A Minibinder at the Surface of the Toxin ParE

The target was the plasmid stabilization protein ParE, from Pseudomonadota, the toxin half of a toxin–antitoxin pair. The site on it poses a mixed chemical problem. Greasy leucines and alanines lie close to charged groups of both signs, acidic residues in one area and arginines in another. Nearby strand residues present backbone groups that can form hydrogen bonds, and a loop rich in proline and basic residues borders the site. A binder must cover the greasy surface without burying unpaired charge, and must match each charged group with a suitable partner. The binder studied here was a small protein of three helices. Every structure described, and every gain, loss or tie, was computed; none was measured.

Target sequence: MPSPATFLLTRNAALDLRRIHTRSRREWGDDVADQYLTDLYAVMGVAAANPEKGRLRQYRSAPFLMIPARQHFVIYDLVPHGIAVLTVQHQVRDIESLIADLTPAFHAEVERLKRKPDCPRSRPQKCA

Starting binder sequence: LERAIRRLLRRLLEAIEKMDYEAFRELYEEAERAYERFVEEWREGRISAEELERYLSILANIMVNAKYYYEEEVEA

Modelled complex:
């Protein structure tokens, strides 16, 4: 059986999701906010399984893939076993300008993800 | 079933925000147990194959992210 496709959240993307969830709780209540977060996660899983579904965008030398999810865009890049989610932004934002300002930390994080051999269900352990 | 997934997602995002490395190990183990429980729910006919695939996809990605951050902390 092939391994399920995976996605990894950069810290920036995780913080974006947390901010989205907090705002959604205030606007719609806990249950709707939890479902919204789960819906975003599901789209990320679809993107991981079918990375070509995202639209390739490029601003200067910062290429990225983008897929709509509810009222947001999921912004991601490719890694060996799926995708790395770089950020999640409301659809009215100027995402190309934001991505052009990505720090080297995002690139280093993606490069670390590309280097790690993985089984998504392996227990956490130190590399030997 | 769905409440367990929602709780794990919230905890993962909170742990990432706080860089709470002990939480990542716990999250991985809890997600792994939930994964096995949901497979059993499908085997017993309580959820559809479509529901199982959706839930397992989310749980697998929680485990991948928890593992990544736990191992990142050790390397830093």
């Amino acid at each position: 059986m092939p391994s399920p496709a995976t996605f990894l959240l950069t810290r920036n993307a995780a913080l974006d999701l947390r901010r989205i969830h907090t705002r959604s709780r205030r606007e719609w209540g806990d249950d709707v906010a939890d479902q919204y977060l789960t819906d975003l996660y599901a789209v990320m899983g679809v993107a991981a399984a079918n990375p070509e579904k995202g639209r390739l965008r490029q601003y200067r030398s910062a290429p990225f893939l983008m897929i709509p999810a509810r009222q947001h865009f999921v912004i991601y890049d490719l890694v060996p076993h799926g995708i790395a989610v770089l950020t999640v932004q409301h659809q009215v934002r100027d995402i190309e300008s934001l991505i052009a300002d990505l720090t080297p930390a995002f690139h280093a994080e993606v490069e670390r993800l590309k280097r790690k051999p993985d089984c998504p269900r392996s227990r956490p352990q130190k590399c030997a | 079933l769905e409440r367990a997934i929602r709780r794990l997602l919230r905890r993962l995002l909170e742990a990432i925000e706080k860089m709470d490395y002990e939480a990542f190990r716990e999250l991985y183990e809890e997600a792994e147990r939930a994964y096995e429980r949901f497979v059993e729910e499908w085997r017993e006919g309580r959820i559809s194959a479509e529901e199982l695939e959706r839930y397992l996809s989310i749980l697998a990605n929680i485990m991948v992210n928890a593992k990544y951050y736990y191992e990142e902390e050790v390397e830093a």

In the starting model, the binder's helix 1 lay against the target's helices, with R6 and R10 near target D34 and L13 among target A14, L17, R18 and L37. Helix 3 ran beside target strand residues T6 to L9, and helix 2 approached the loop around target R123.

The first mutant carried A60R/N61G, two neighboring swaps on helix 3. When they were introduced, the complex with the target was predicted to be tighter. A60 had made only slight contact with target P4, whereas R60 lay firmly against it. N61 had touched target F7 and hydrogen-bonded to its backbone; G61 kept only light contact with target T6 and F7. The longer side chain of R60 probably helped cover P4, but this mutant could not say which swap mattered. Both were carried forward.

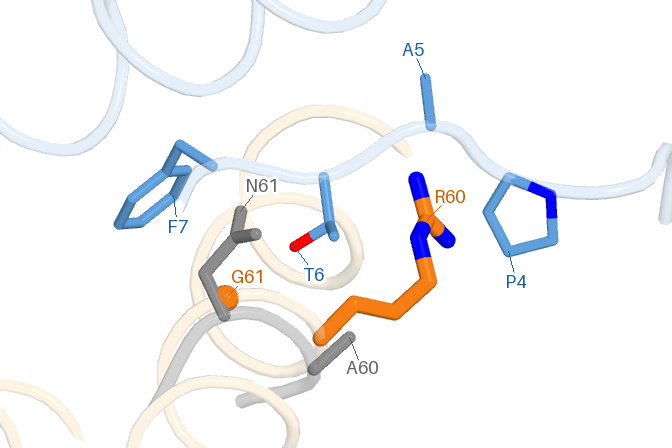
Close-up of A60R and N61G near target P4, A5, T6 and F7, with old side chains gray, new ones orange and target residues blue. Here and below, any dashes link polar atoms that lie close in one sampled model; the discussion ignores those that don't recur across predictions.

The next mutant changed helix 2. The E32F substitution was predicted to be neutral with respect to affinity for the target. Neither the acidic E32 nor the aromatic F32 held a lasting contact with the target, which probably explains the tie, even though binder Y28 lost its contact with target P124. E32 was kept.

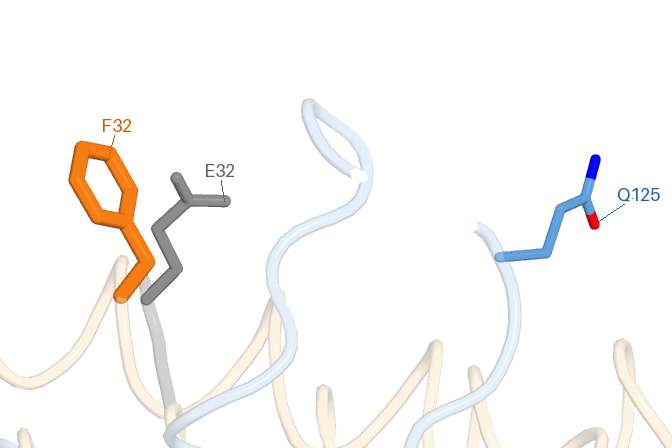
Close-up of E32F near target Q125.

The third mutant paired L13M on helix 1 with Y28H on helix 2. With L13M/Y28H introduced, the predicted affinity of the binder for the target fell. L13 had sat against target A14, L17, R18 and L37; M13 kept the last three and reached H21, but gave up A14. Y28 had rested on target P124, and H28 found no stable partner. Binder L9 also lost target L37, and binder N65 lost target L9. Methionine is greasy too, so a poorer fit is a plausible cause, but the two swaps were not separated. The best design so far kept L13 and Y28.

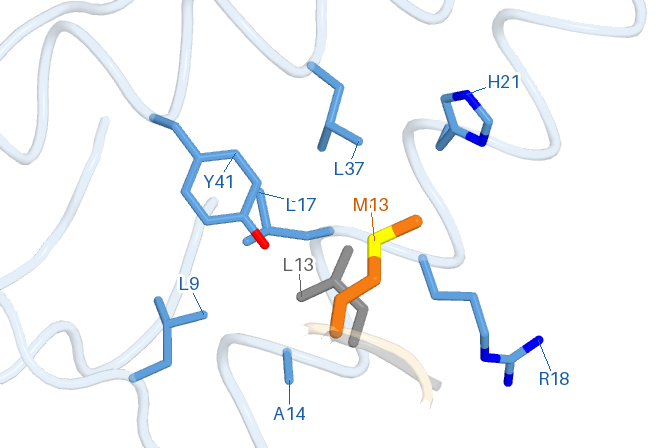
Close-up of L13M near target L9, A14, L17, R18, H21, L37 and Y41.

E14T, on helix 1 — predicted call: no difference. The acidic E14 had lain against target R18, and the shorter, uncharged T14 did not hold that contact. The tie suggests that this contact with R18 contributed little. E14 stayed.

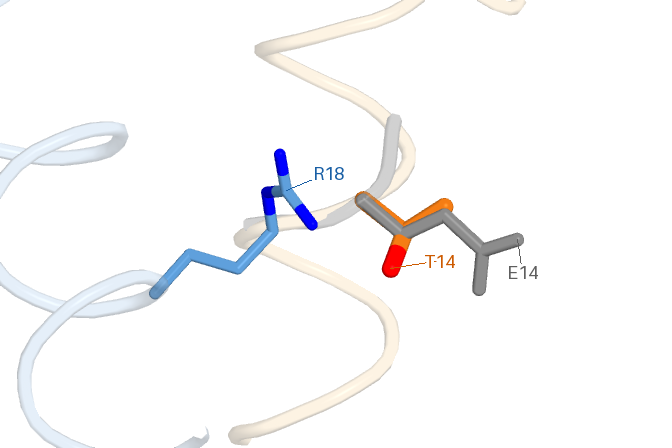
Close-up of E14T near target R18.

When E29Y was introduced on helix 2, the modelled complex with the target was no different. E29 had only brushed target Q125. Y29 lay against target P124 and hydrogen-bonded to its backbone, while binder N65 lost its contact with target L9. The new aromatic contact may have been offset by that loss. E29 was retained.

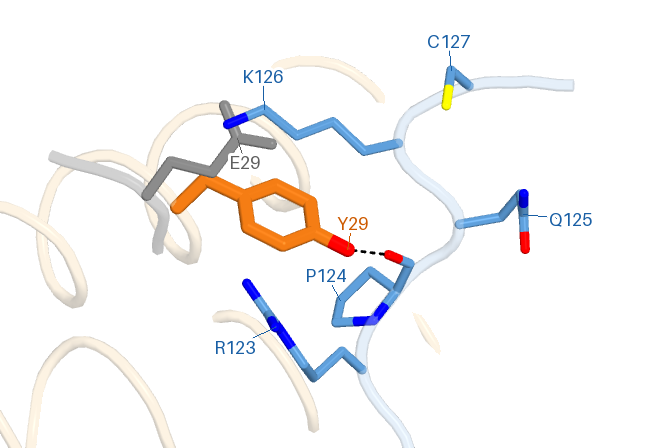
Close-up of E29Y near target R123, P124, Q125, K126 and C127.

One turn away on the same helix, the Y28K substitution was predicted to be neutral with respect to affinity for the target. Y28 had rested on target P124; K28, with a flexible charged chain in place of an aromatic ring, had no settled contact. The tie suggests that Y28's contact with the proline was dispensable, which makes Y28H a less likely source of the earlier loss, although histidine was never tried alone. Y28 remained in the best design so far.

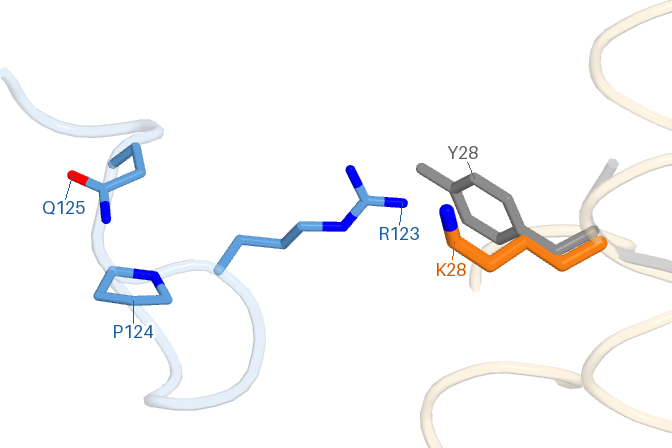
Close-up of Y28K near target R123, P124 and Q125.

With R10N introduced on helix 1, the predicted affinity of the binder for the target fell. R10 had lain against target H21 and D34 and formed a salt bridge with D34. N10 still hydrogen-bonded to both residues, but asparagine carries no charge, so losing the ionic pairing with D34 is the likely reason. R10 was kept.

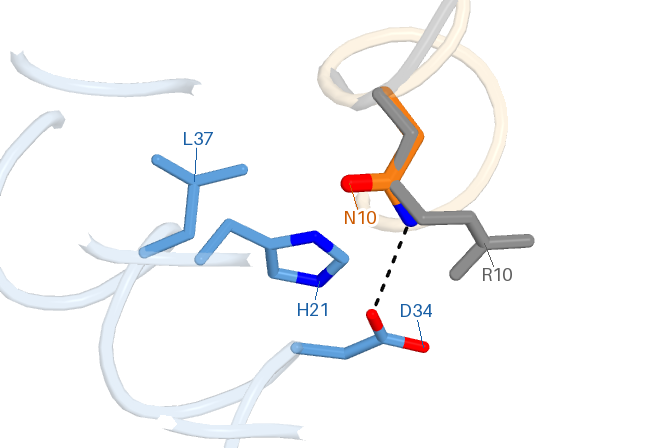
Close-up of R10N near target H21, D34 and L37.

L9I/E29R, joining a swap on helix 1 to one on helix 2 — predicted call: worse. L9 had touched target L37, T38 and Y41, with a hydrogen bond from its own backbone to Y41. I9 kept the three contacts but not the hydrogen bond. E29 had grazed target Q125, and R29 held nothing; binder N65 also lost target L9. Arginine brings positive charge toward a loop that is already basic, which may have hurt, but the pair left the cause open. Neither swap was adopted.

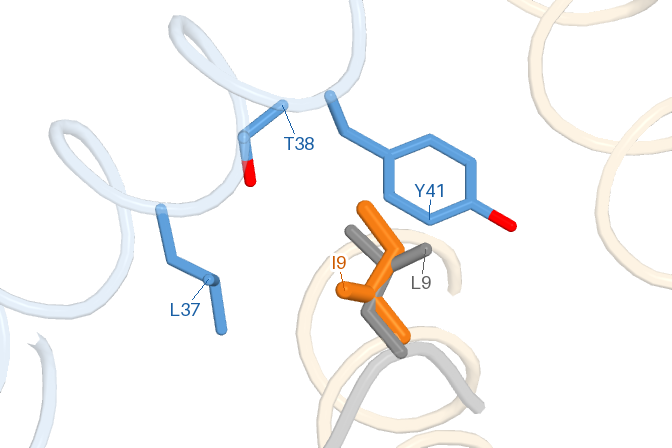
Close-up of L9I near target L37, T38 and Y41.

When R25E was introduced on helix 2, the modelled complex with the target was no different. R25 had made only slight contact with target P124 and Q125, and E25 made none that lasted. Reversing the charge probably mattered little because the side chain was scarcely engaged in either form. R25 stayed.

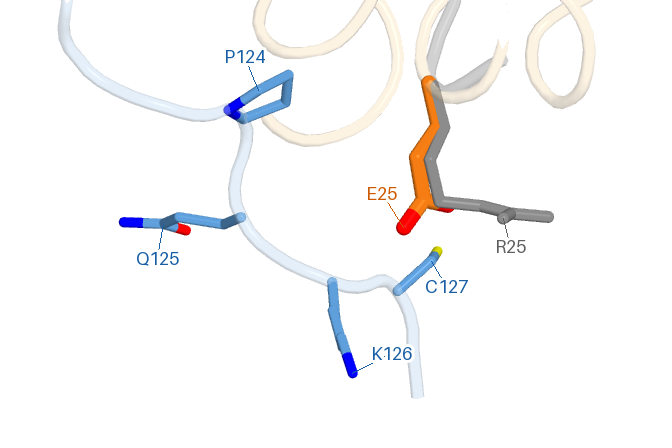
Close-up of R25E near target P124, Q125, K126 and C127.

The tenth mutant returned to position 13 on helix 1 and added a swap on helix 3. The L13D/E71Q substitution was predicted to reduce affinity for the target. L13 had covered target A14, L17, R18 and L37, and D13 kept only R18. E71 had lightly touched target C119 and P120, and Q71 lost even that. A charged aspartate is poorly suited to a greasy surface, which probably accounts for much of the loss, though E71Q was not tested alone. L13 and E71 were retained.

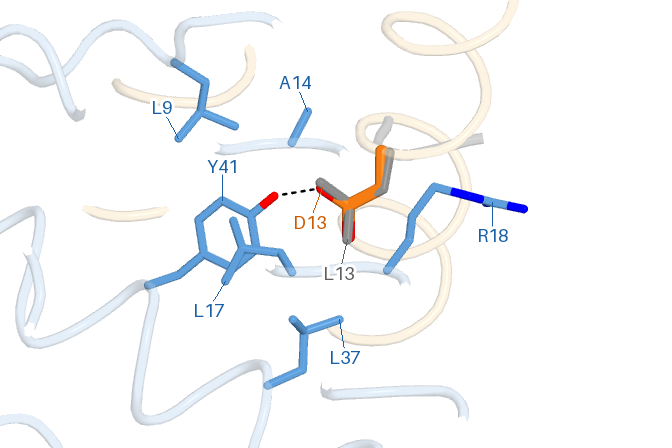
Close-up of L13D near target L9, A14, L17, R18, L37 and Y41.

With V74E introduced near the end of helix 3, the predicted affinity of the binder for the target held steady. V74 had no lasting contact; E74 lightly touched target Q125 and C127, while binder N65 lost target L9. Such faint new contact probably had little to offer. V74 was kept.

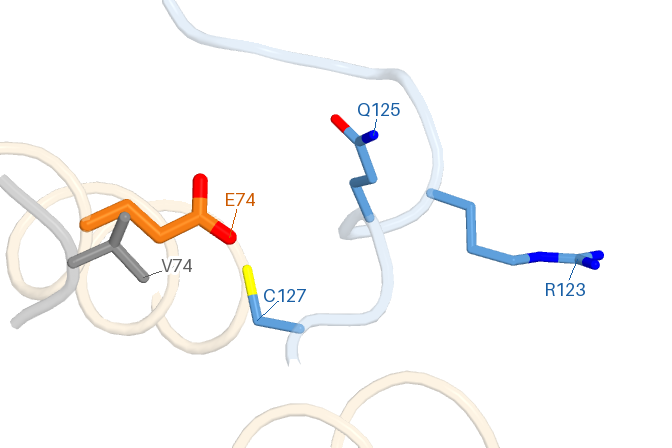
Close-up of V74E near target R123, Q125 and C127.

V64A, on helix 3 — predicted call: better. V64 had lain against target T6 and L8, and the smaller A64 touched only T6. Fewer contacts do not by themselves explain a gain; a side chain that crowds the strand less is one possibility. The swap was carried forward, so the best design so far now held R60, G61 and A64.

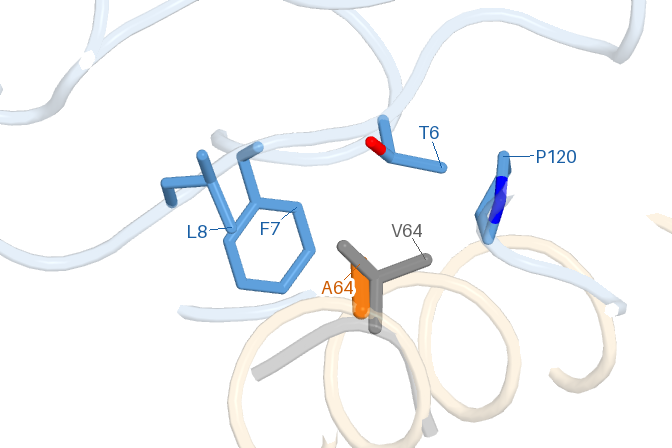
Close-up of V64A near target T6, F7, L8 and P120.

When R3E/S57A was introduced, with one swap on helix 1 and one on helix 3, the modelled complex with the target was no different. R3 had held no lasting contact, while E3 placed a negative charge near target D34. S57 and A57 alike made only light contact with target F7 and G45. Like charges repel, yet any such cost was too small to show here, or was offset. R3 and S57 stayed.

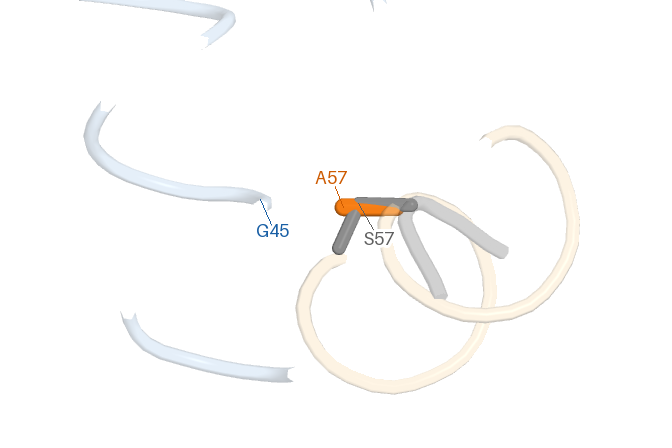
Close-up of S57A near target G45.

The R6A substitution, on helix 1, was predicted to reduce affinity for the target. R6 had formed a salt bridge with target D31, lain against D34 and hydrogen-bonded to Q35. A6 kept only the contact with D34, and binder L9 lost its backbone hydrogen bond to target Y41. Alanine can neither pair with an acid nor hydrogen-bond through its side chain, which probably explains the loss. R6 was kept.

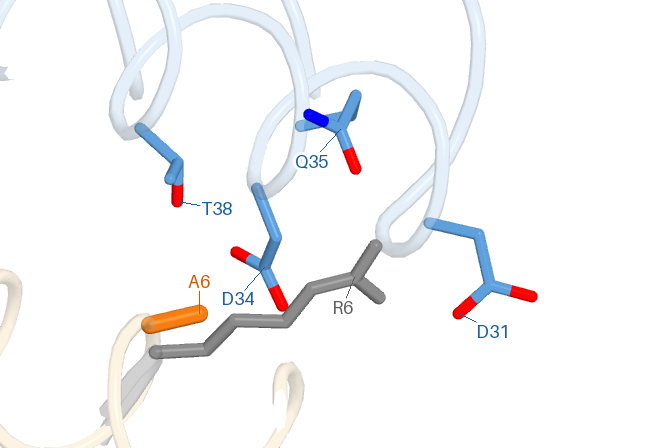
Close-up of R6A near target D31, D34, Q35 and T38.

With R11M introduced on helix 1, the predicted affinity of the binder for the target fell. Neither R11 nor M11 had a lasting contact with the target, so the contacts do not explain the result. R11 was retained.

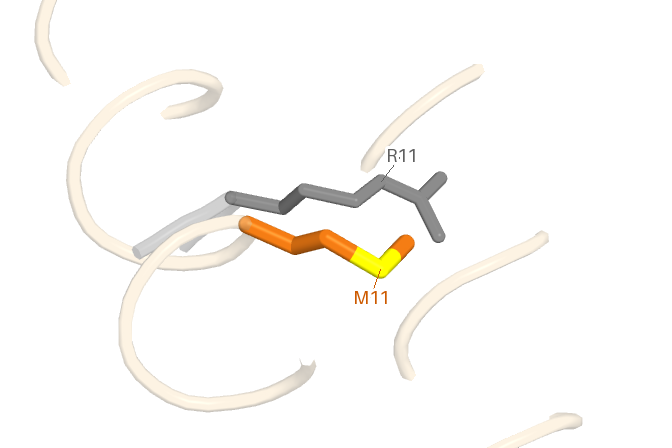
Close-up of R11M, with no target residue close enough to be drawn.

L9I, now without a partner swap — predicted call: no difference. I9 kept the contacts with target L37, T38 and Y41, and the backbone hydrogen bond to Y41. Leucine and isoleucine are equally greasy and similar in size, which fits the tie. It also hints that E29R weighed on the earlier pair, although V64A had since changed the background. L9 stayed.

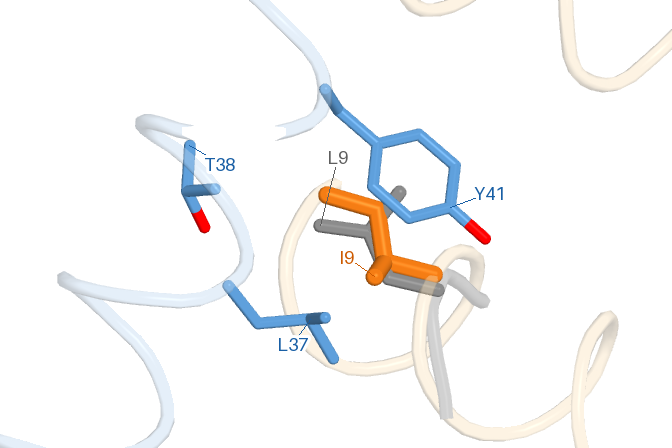
Close-up of L9I near target L37, T38 and Y41.

The next mutant, G61N, restored the original residue on helix 3. When it was introduced, the complex with the target was predicted to be far weaker. G61 had only grazed target F7; N61 lay against T6 and F7 and regained the hydrogen bond to the F7 backbone. Elsewhere, however, binder R6 lost its salt bridge with target D31, and binder L9 lost both target L37 and its backbone hydrogen bond to Y41. The bulkier side chain may have gained local contacts at the expense of those on helix 1. G61 was kept.

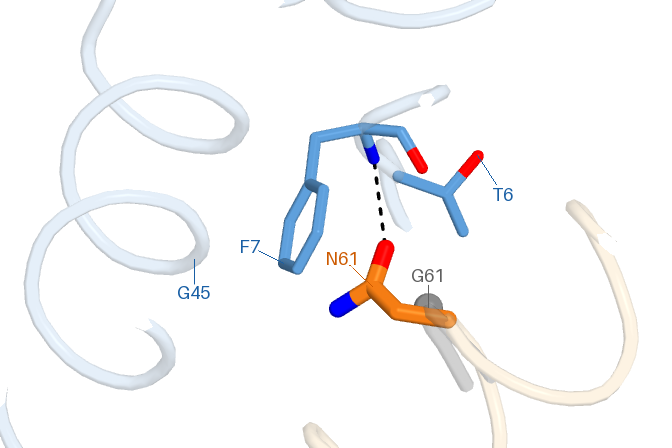
Close-up of G61N near target T6, F7 and G45.

The L9I/L52A substitution, spanning helices 1 and 3, was predicted to be neutral with respect to affinity for the target. I9 again kept every contact of L9, including the backbone hydrogen bond to target Y41, and position 52 had no lasting contact before or after. That lack of change fits the tie. Both leucines stayed.

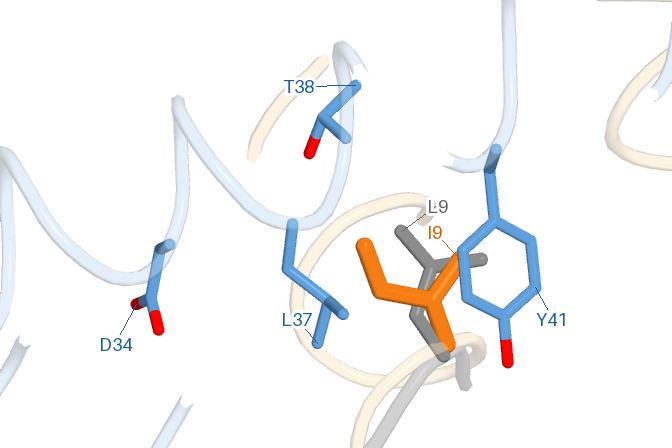
Close-up of L9I near target D34, L37, T38 and Y41.

With R6A/L9I introduced on helix 1, the predicted affinity of the binder for the target fell. A6 again lost the salt bridge with target D31 and the hydrogen bond to Q35, keeping only D34. I9 still touched target L37, T38 and Y41, but without the backbone hydrogen bond. Since L9I alone had been neutral and R6A alone harmful, the missing arginine is the likelier cause. Neither swap was adopted.

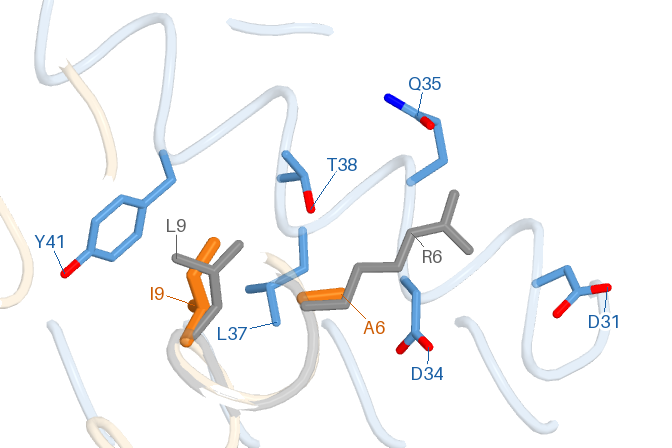
Close-up of R6A and L9I near target D31, D34, Q35, L37, T38 and Y41.

The overall best was therefore the starting binder with A60R, N61G and V64A, predicted to bind far more strongly than the start.

Final binder sequence: LERAIRRLLRRLLEAIEKMDYEAFRELYEEAERAYERFVEEWREGRISAEELERYLSILRGIMANAKYYYEEEVEA

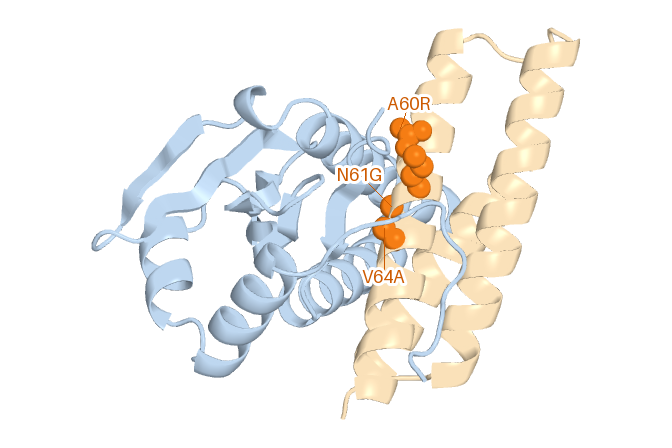
The whole final complex, with the target pale blue, the binder pale orange and the side chains that differ from the start shown as orange spheres.

Taken together, the predictions favor a binder whose first helix brings positive charge to the target's acidic patch. R6 answered D31 and Q35, R10 answered D34 and H21, and neutral replacements at either position were predicted to cost affinity. Beside them, position 9 needs a greasy side chain against L37, T38 and Y41, and leucine or isoleucine served. Position 13 appears to want leucine against A14, L17, R18 and L37; methionine and aspartate both accompanied losses, though each came with a second swap. R11 is also worth keeping, for reasons the contacts do not reveal.

Along the target strand, the predictions favor small side chains: glycine at 61 and alanine at 64. Asparagine at 61 is the clearest thing to avoid, despite its extra hydrogen bond. Arginine at 60 covers P4, but its own share of the gain was never isolated. Positions 14, 25, 28, 29, 32 and 74 each tolerated the single swap tried there, so they offer room for change rather than proven leverage. The broader lesson is that a new contact is worth having only if it leaves the rest of the interface in place.